# Side-chain preferences of a nanobody against a DUF86 domain-containing protein

An arginine marks the binding site on this DUF86 domain-containing protein from Promicromonosporaceae. It projects from a helix next to several nonpolar residues, offering a binder both a charged tip and a long aliphatic stem. All structures and effects on binding described here are computed, not measured, and may be mistaken.

Target sequence: MTPRTGRLLRDLVDHADAASRLVSRGRTAYDADEMLRYAGEDLLIRLGEAVARIDRDDSSFVDQHPDLGLRRLKDARNLVAHGYDVVDPAIVWTILERHLPMVADRVRRLLDGPARPGGA

Starting nanobody sequence: EVQLVESGGGLVQAGGSLRLSCAASGFTFSDAQMGWYRQAPGKQRVVVASIYVFDITKYANSVKGRFTISRDNAKNTVYLQMNSLKPEDTAVYYCARRGVYRGRRYISWGQGTQVTVSS

This is the structural model for those sequences.
């Protein structure tokens, strides 16, 4: 993994942390406030842009790590970017609340390196 | 050009199962919103199931727990597994791709496949 890929993955985690703070406001607040829905869409775009930059700069990385789910974030960004009046807010919420934390956790584990050898 | 080709329909007894397939081409499949609709004789075409990115699914209340939508991005194919079929499930089933073109929503349809559930 190149140093630039590592930086882009950390940016992705930072966006995921912001999404976690958005989700912590709760679904009721999200449904009631258009500004929160715009923020959720923007975060998906930013997450997918980080993956697109990795794909351009380190073209084999995404394919070598299919278990991270990075391709799915790029697909989600494309969904949002192609038609803002087509995007169902419930789908955006489900991605941010249910799926993104799993991707972020896998990315964090990759950035932290292999597990420490058993403490014996 | 968008093409959607359904298969797997037929005649089945109540309580039985069928699996519908829809082979898709002419668009980027992995980020598409795909769905199954059905039209019973004399009725409006209605949504049965939808699948989104991350394989997030939605179902009509009448089919929840009995039908499962899924897809295989490597094969550009979307499926509908229909279990515990009832006579009221009798309809032409259509594969659909929901998309946006120049900011406007549209639906691309397949030609449909007949499902007939006998009492």
């Amino acid at each position: 993994m190149t140093p630039r890929t590592g930086r882009l993955l950390r940016d992705l985690v930072d966006h995921a942390d912001a999404a976690s703070r958005l989700v912590s406001r709760g679904r009721t607040a999200y449904d009631a406030d258009e500004m929160l829905r715009y923020a959720g869409e923007d975060l998906l775009i930013r997450l997918g842009e980080a993956v697109a930059r990795i794909d351009r700069d380190d073209s084999s990385f995404v394919d070598q790590h299919p278990d991270l789910g990075l391709r799915r974030l790029k697909d989600a960004r494309n969904l949002v970017a192609h038609g803002y009046d087509v995007v169902d807010p419930a789908i955006v919420w489900t991605i941010l609340e249910r799926h993104l934390p799993m991707v972020a956790d896998r990315v964090r584990r990759l950035l932290d390196g292999p597990a420490r050898p058993g403490g014996a | 050009e968008v093409q959607l080709v359904e298969s797997g329909g037929g005649l089945v007894q109540a309580g039985g199962s069928l699996r519908l397939s829809c082979a898709a081409s002419g668009f980027t499949f992995s980020d598409a919103q795909m769905g199954w609709y059905r039209q019973a004789p004399g009725k409006q075409r209605v949504v049965v199931a939808s699948i989104y990115v991350f394989d997030i699914t939605k179902y009509a209340n009448s089919v929840k727990g009995r039908f499962t939508i899924s897809r295989d991005n490597a094969k550009n194919t979307v499926y509908l597994q229909m279990n515990s079929l009832k006579p009221e499930d009798t309809a032409v089933y259509y594969c659909a791709r929901r998309g946006v073109y120049r900011g406007r929503r549209y639906i691309s349809w397949g030609q449909g496949t007949q499902v007939t559930v006998s009492s």

Numbering is sequential along each chain and follows no antibody scheme. In the starting model the arginine, target R72, forms a salt bridge with binder D55. The rest of the CDR2 contact comes from Y52, V53, F54 and I56, which lie against the target's helices, and K58, which pairs with target D88. CDR1 meets target D75 and N78, while CDR3 reaches the target loop around G83 and D85. Each design is made from, and compared with, the best one so far, called the parent.

## CDR1 and the helical face

Design 1 introduces A32L in CDR1, where the alanine has no stable contact with the target. The mutation is predicted to improve binding and is carried forward. L32 rests against target N78 and L79, and binder F54 now reaches target V103. Binder D31 also leaves target D75 and N78, ending a close approach between two negative charges. Both the added packing and the relief of repulsion plausibly contribute.

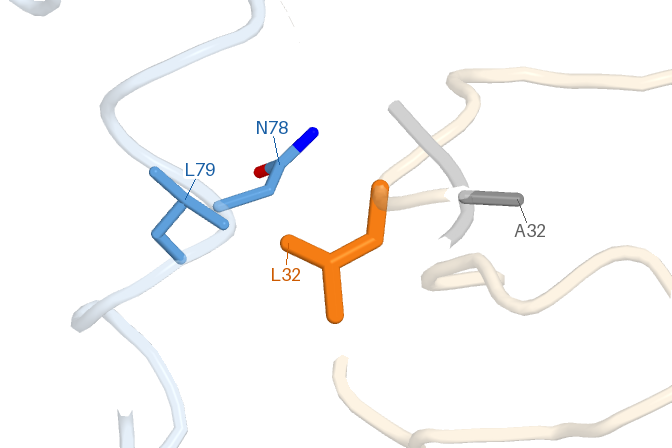
A32L beside target N78 and L79, with the old side chain gray, the new one orange and target residues blue. Dashes in these pictures mark polar contacts in a single prediction; some don't hold up in repeat predictions, and the text doesn't count them.

Design 2 combines F54L/V100D/G103E. In the parent, F54 of CDR2 sits among target R72, L73, I95, H99 and V103; in CDR3, V100 contacts target N78 and H82, and G103 grazes H82. The combination is predicted to impair binding severely, and no reliable bound arrangement emerges. Leucine may underfill the space the ring occupies, but the two new carboxylates could also be responsible.

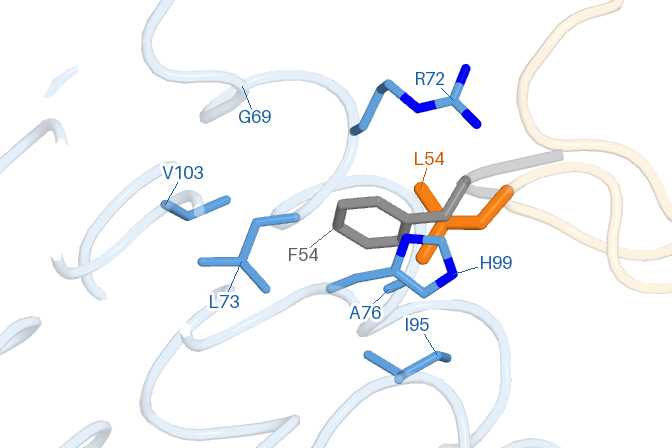
F54L among target R72, L73, I95, H99 and V103.

Design 3 makes the CDR2 mutation V53I, at a valine lying against target D75 and A76. This is predicted to impair binding. Isoleucine keeps the same partners, but neighbouring F54 loses target L73 and V103. The extra carbon probably finds little room against the helix and nudges the adjacent ring out of place.

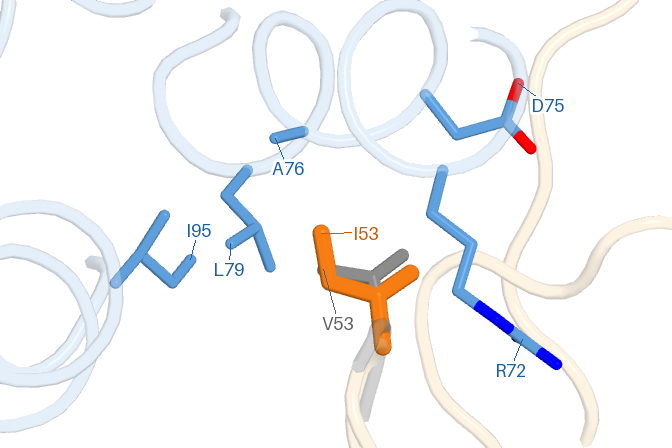
V53I with target R72, D75, A76, L79 and I95.

## CDR3 and the target's H82 loop

Design 4 carries F29D/R105T/I107R. Neither F29 in CDR1 nor I107 in CDR3 has a lasting target contact, whereas R105 in CDR3 lies along target H82 and D85 and forms a salt bridge with the latter. Together the mutations are predicted to improve binding, and this design becomes the parent. T105 retains only the H82 contact, and D29 and R107 find no steady partner. The contacts do not explain the gain, though they suggest that this salt bridge is dispensable.

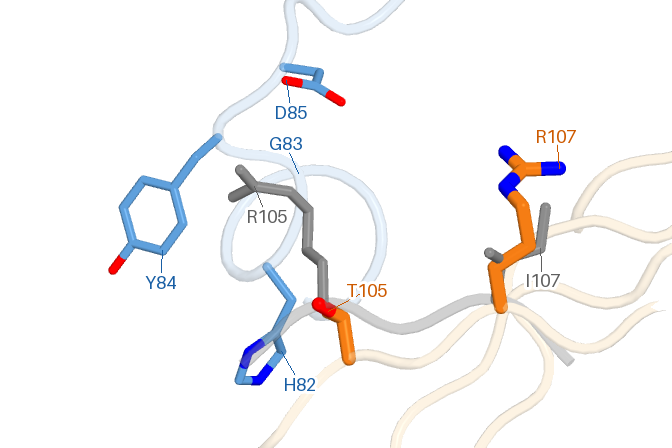
R105T and I107R shown with the target loop from H82 to D85.

## CDR2 between target R72 and I95

Design 5 changes adjacent CDR2 residues with D55Y/I56K. D55 is the partner of target R72, and I56 fits against target I91, T94, I95 and H99. The pair is predicted to impair binding greatly, leaving the nanobody without a dependable placement. Tyrosine cannot replace the salt bridge, and lysine brings a charge to a largely nonpolar patch, so either could account for the loss.

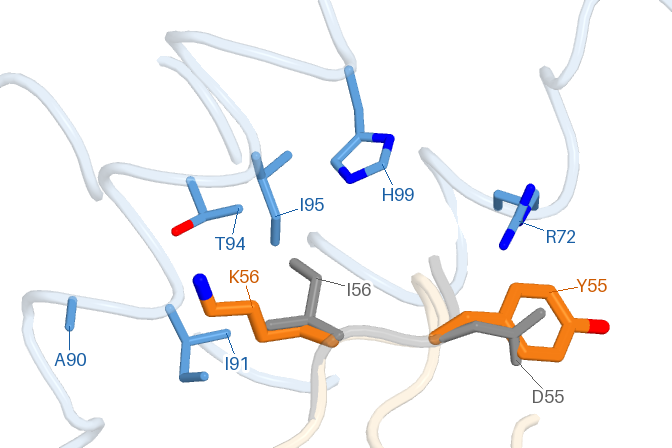
D55Y and I56K laid onto the parent's pose, near target R72, I91, T94, I95 and H99.

Design 6, D55W/I56S/G103Q, replaces the same R72 partner and the same isoleucine on the I91–H99 stretch, along with the glycine that brushes target H82. These mutations too are predicted to impair binding severely, and the complex cannot be modelled with confidence. The salt bridge is again forfeited, and serine is probably too small and polar to cover the isoleucine's patch, although the individual effects are not separable.

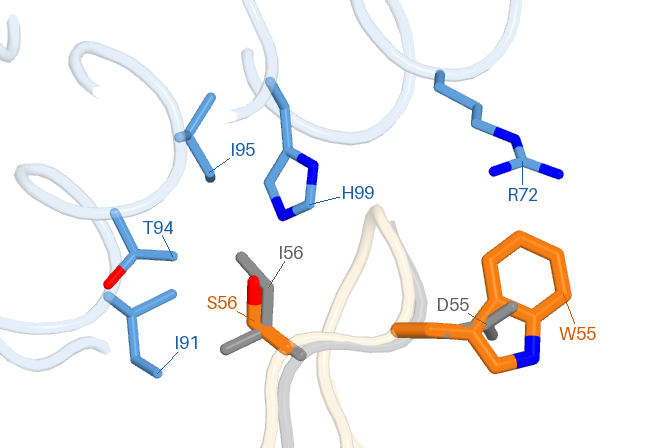
D55W and I56S beside target R72, I91, T94, I95 and H99.

Design 7 introduces F54Y/I56L/R98E. In this parent F54 touches target R72, L73, I95 and H99, I56 touches I91, T94, I95 and H99, and binder R98 in CDR3 only skims target H82, G83 and Y84. Binding is predicted to stay about the same, so the parent is retained. Y54 loses L73 and L56 loses H99, while E98 packs against target Y84 and hydrogen-bonds to its backbone. Elsewhere, binder T105 gains a hydrogen bond to the H82 backbone, L32 reaches H82, and V53 exchanges target D75 for R72. Gains at the loop may offset losses on the helices.

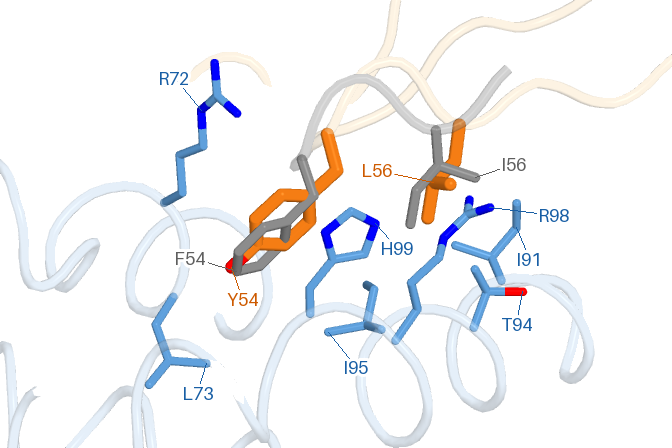
F54Y and I56L with target R72, L73, I91, T94, I95 and H99.

Design 8 has I56F alone, putting a ring in place of the branched side chain that meets target I91, T94, I95 and H99. The substitution is predicted to impair binding. F56 keeps I91 and T94 and picks up target A90, but gives up I95 and H99. The rigid ring seems to sit farther along the helix, suggesting that shape matters here as well as hydrophobicity.

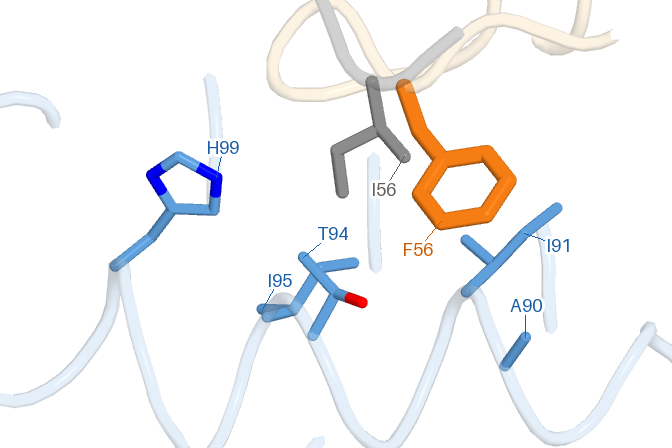
I56F against target A90, I91, T94, I95 and H99.

Design 9 combines S30R/V53M/F54D. S30 in CDR1 hydrogen-bonds to target D75, V53 contacts D75 and A76, and F54 lies among R72, L73, I95 and H99. The set is predicted to impair binding sharply, with no trustworthy pose to inspect. Burying a short carboxylate where a phenyl ring sat is likely to be costly, and the longer side chains at 30 and 53 may add crowding.

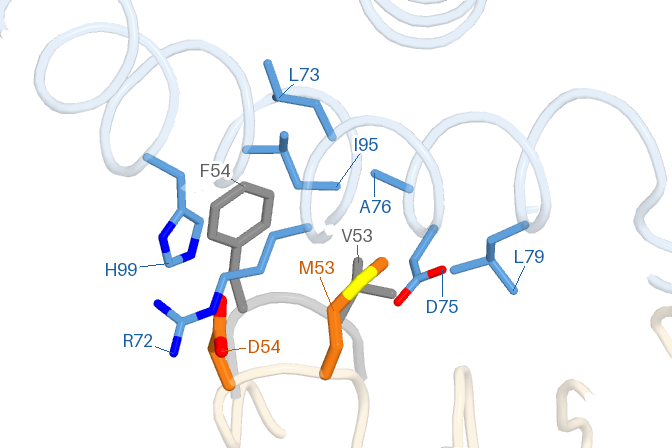
V53M and F54D with target R72, L73, D75, A76, I95 and H99.

Design 10 is I56F/R98L/T105Y. I56 covers the target helix around I91 and I95, R98 lightly touches the loop from H82 to Y84, and T105 rests on H82. The mutations are predicted to impair binding heavily, and no convincing complex forms in the model. I56F is already unfavorable alone on this parent, and the bulky, uncharged CDR3 replacements appear to compound its effect.

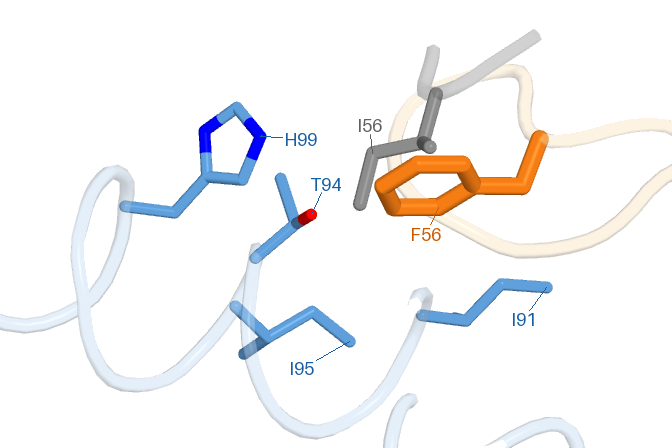
I56F near target I91, T94, I95 and H99.

Design 11 carries V53L/F54Y/G103P, altering the valine on target D75 and A76, the ring between R72, L73, I95 and H99, and the glycine at the edge of H82. It is predicted to impair binding greatly, and the nanobody shifts on the target. L53 adds R72, Y54 lacks L73, and P103 has no steady contact. Binder L32 loses target N78 and L79, and I56 loses H99. Although binder D31 gains a salt bridge to R72, like charges also meet: binder D29 approaches target D75, and binder R71 approaches target R72. Because Y54 is tolerated in design 7, the larger residue at 53 or the backbone constraint of proline is the likelier cause.

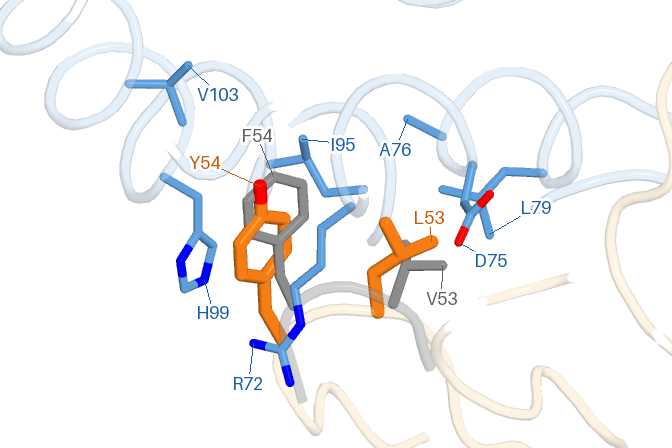
V53L and F54Y beside target R72, D75, A76, I95 and H99.

## CDR1 and CDR2 around target D75 to L79

Design 12 pairs L32V/F54E. L32 lies on target N78 and L79, and F54 on R72, L73, I95 and H99. These changes are predicted to impair binding severely, and the binding mode becomes uncertain. As with aspartate in design 9, the nearby R72 probably cannot compensate for an acid in otherwise mostly nonpolar surroundings. Shortening residue 32 may cost packing too.

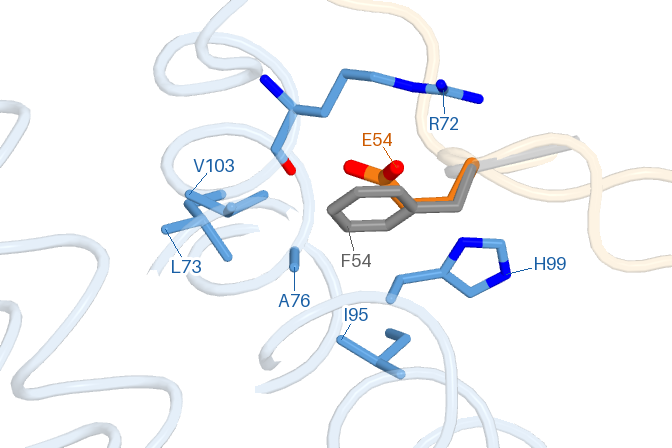
F54E laid onto the parent's pose, among target R72, L73, I95, H99 and V103.

Design 13 introduces L32Y/G99S, replacing the leucine on target N78 and L79 and a CDR3 glycine with no persistent contact. The pair is predicted to improve binding, and both mutations pass into the new parent. Y32 keeps the leucine's partners, and S99 makes no steady contact of its own. However, binder R98 now forms a salt bridge with target D85, and V100 settles against N78. Either mutation might help position CDR3, and neither can be credited alone.

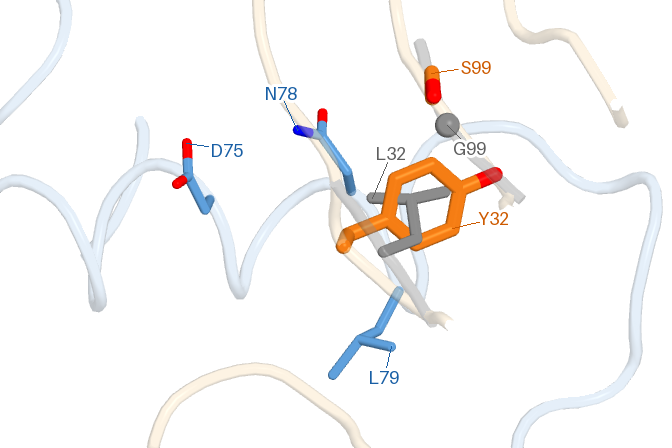
L32Y and G99S with target D75, N78 and L79.

Design 14 applies V53K to the valine facing target D75 and A76. This single mutation is predicted to impair binding drastically, yielding no well-defined complex. Lysine might seem a natural partner for D75, but the result agrees with the isoleucine, methionine and leucine variants: the space probably suits only a compact side chain, and burying a charge would add a further penalty.

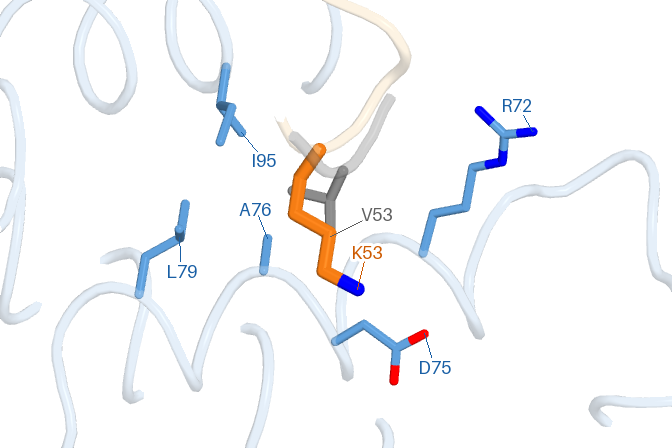
V53K beside target R72, D75, A76, L79 and I95.

Design 15 makes I56F on the current parent, where the isoleucine still contacts target I91, T94, I95 and H99. Here the mutation is predicted to impair binding severely, and the nanobody cannot be placed reliably. The direction matches design 8 and supports a poor fit for the ring, although the contacts do not explain the larger penalty.

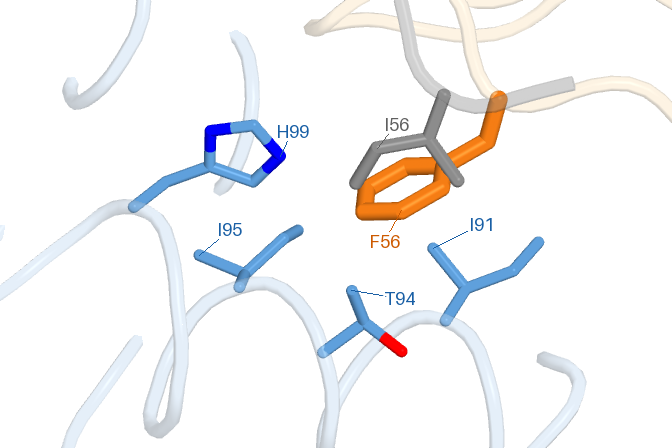
I56F with target I91, T94, I95 and H99.

Design 16 combines S30Q/Y52L. S30 hydrogen-bonds to target D75 and N78, while Y52 in CDR2 spans target L79 and I91. The mutations are predicted to impair binding greatly. Q30 makes only glancing contact with target K74, D75 and N78, L52 scarcely reaches L79, and binder F54 loses V103. Glutamine is probably too long to reproduce the serine's hydrogen bonds, and leucine too short to bridge the surface covered by tyrosine.

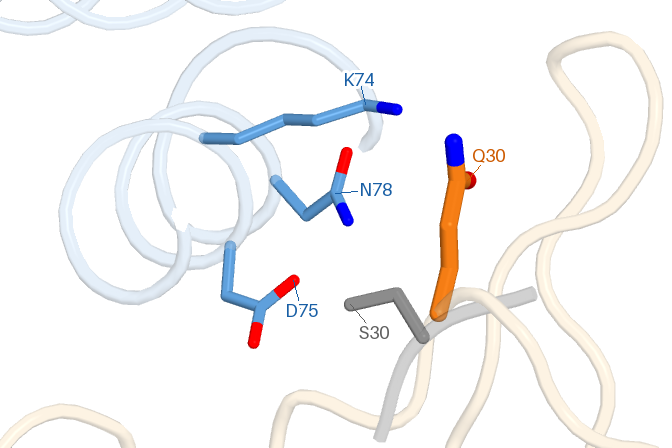
S30Q near target K74, D75 and N78.

## The interface as a whole

Design 13 is the best overall. It differs from the start by F29D/A32Y/G99S/R105T/I107R, which together are predicted to improve binding greatly, and its interface is modelled with confidence.

Final nanobody sequence: EVQLVESGGGLVQAGGSLRLSCAASGFTDSDYQMGWYRQAPGKQRVVVASIYVFDITKYANSVKGRFTISRDNAKNTVYLQMNSLKPEDTAVYYCARRSVYRGRTYRSWGQGTQVTVSS

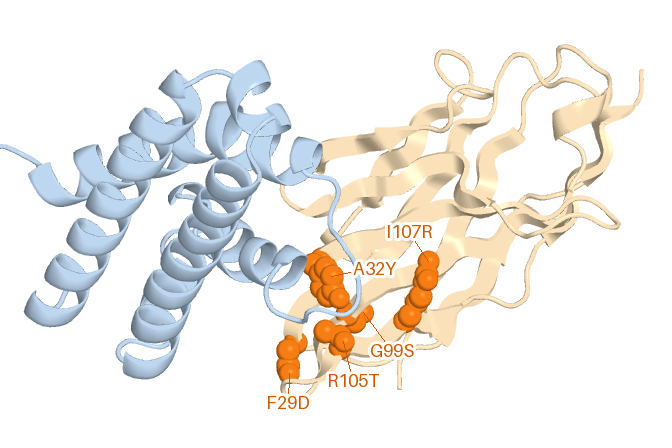
The final complex, with the target pale blue, the binder pale orange and side chains that differ from the start as orange spheres.

The predictions favor a binder built around a closely fitted, mostly hydrophobic CDR2. They prefer a compact valine at 53 against target D75 and A76, an aromatic ring at 54 between R72, L73, I95, H99 and V103, and a branched aliphatic residue at 56 along I91, T94, I95 and H99. F54 and I56 are retained, although tyrosine and leucine at these positions are tolerated in one combination. Y52 extends this surface to target L79 and I91, and D55 and K58 border it with salt bridges to target R72 and D88; none of these three is varied alone.

In CDR1, the models favor a small hydrogen-bonding serine at 30 and a large side chain, leucine or tyrosine, at 32 over target N78 and L79. CDR3 appears more adaptable, with V100 and T105 resting on target H82 and R98 pairing with D85. The predictions argue against enlarging residue 53 or placing phenylalanine at 56. On the weaker evidence of combined mutations, they also disfavor acids at 54, polar or charged residues at 56, bulky aromatics in place of D55, and replacing S30 and Y52 together.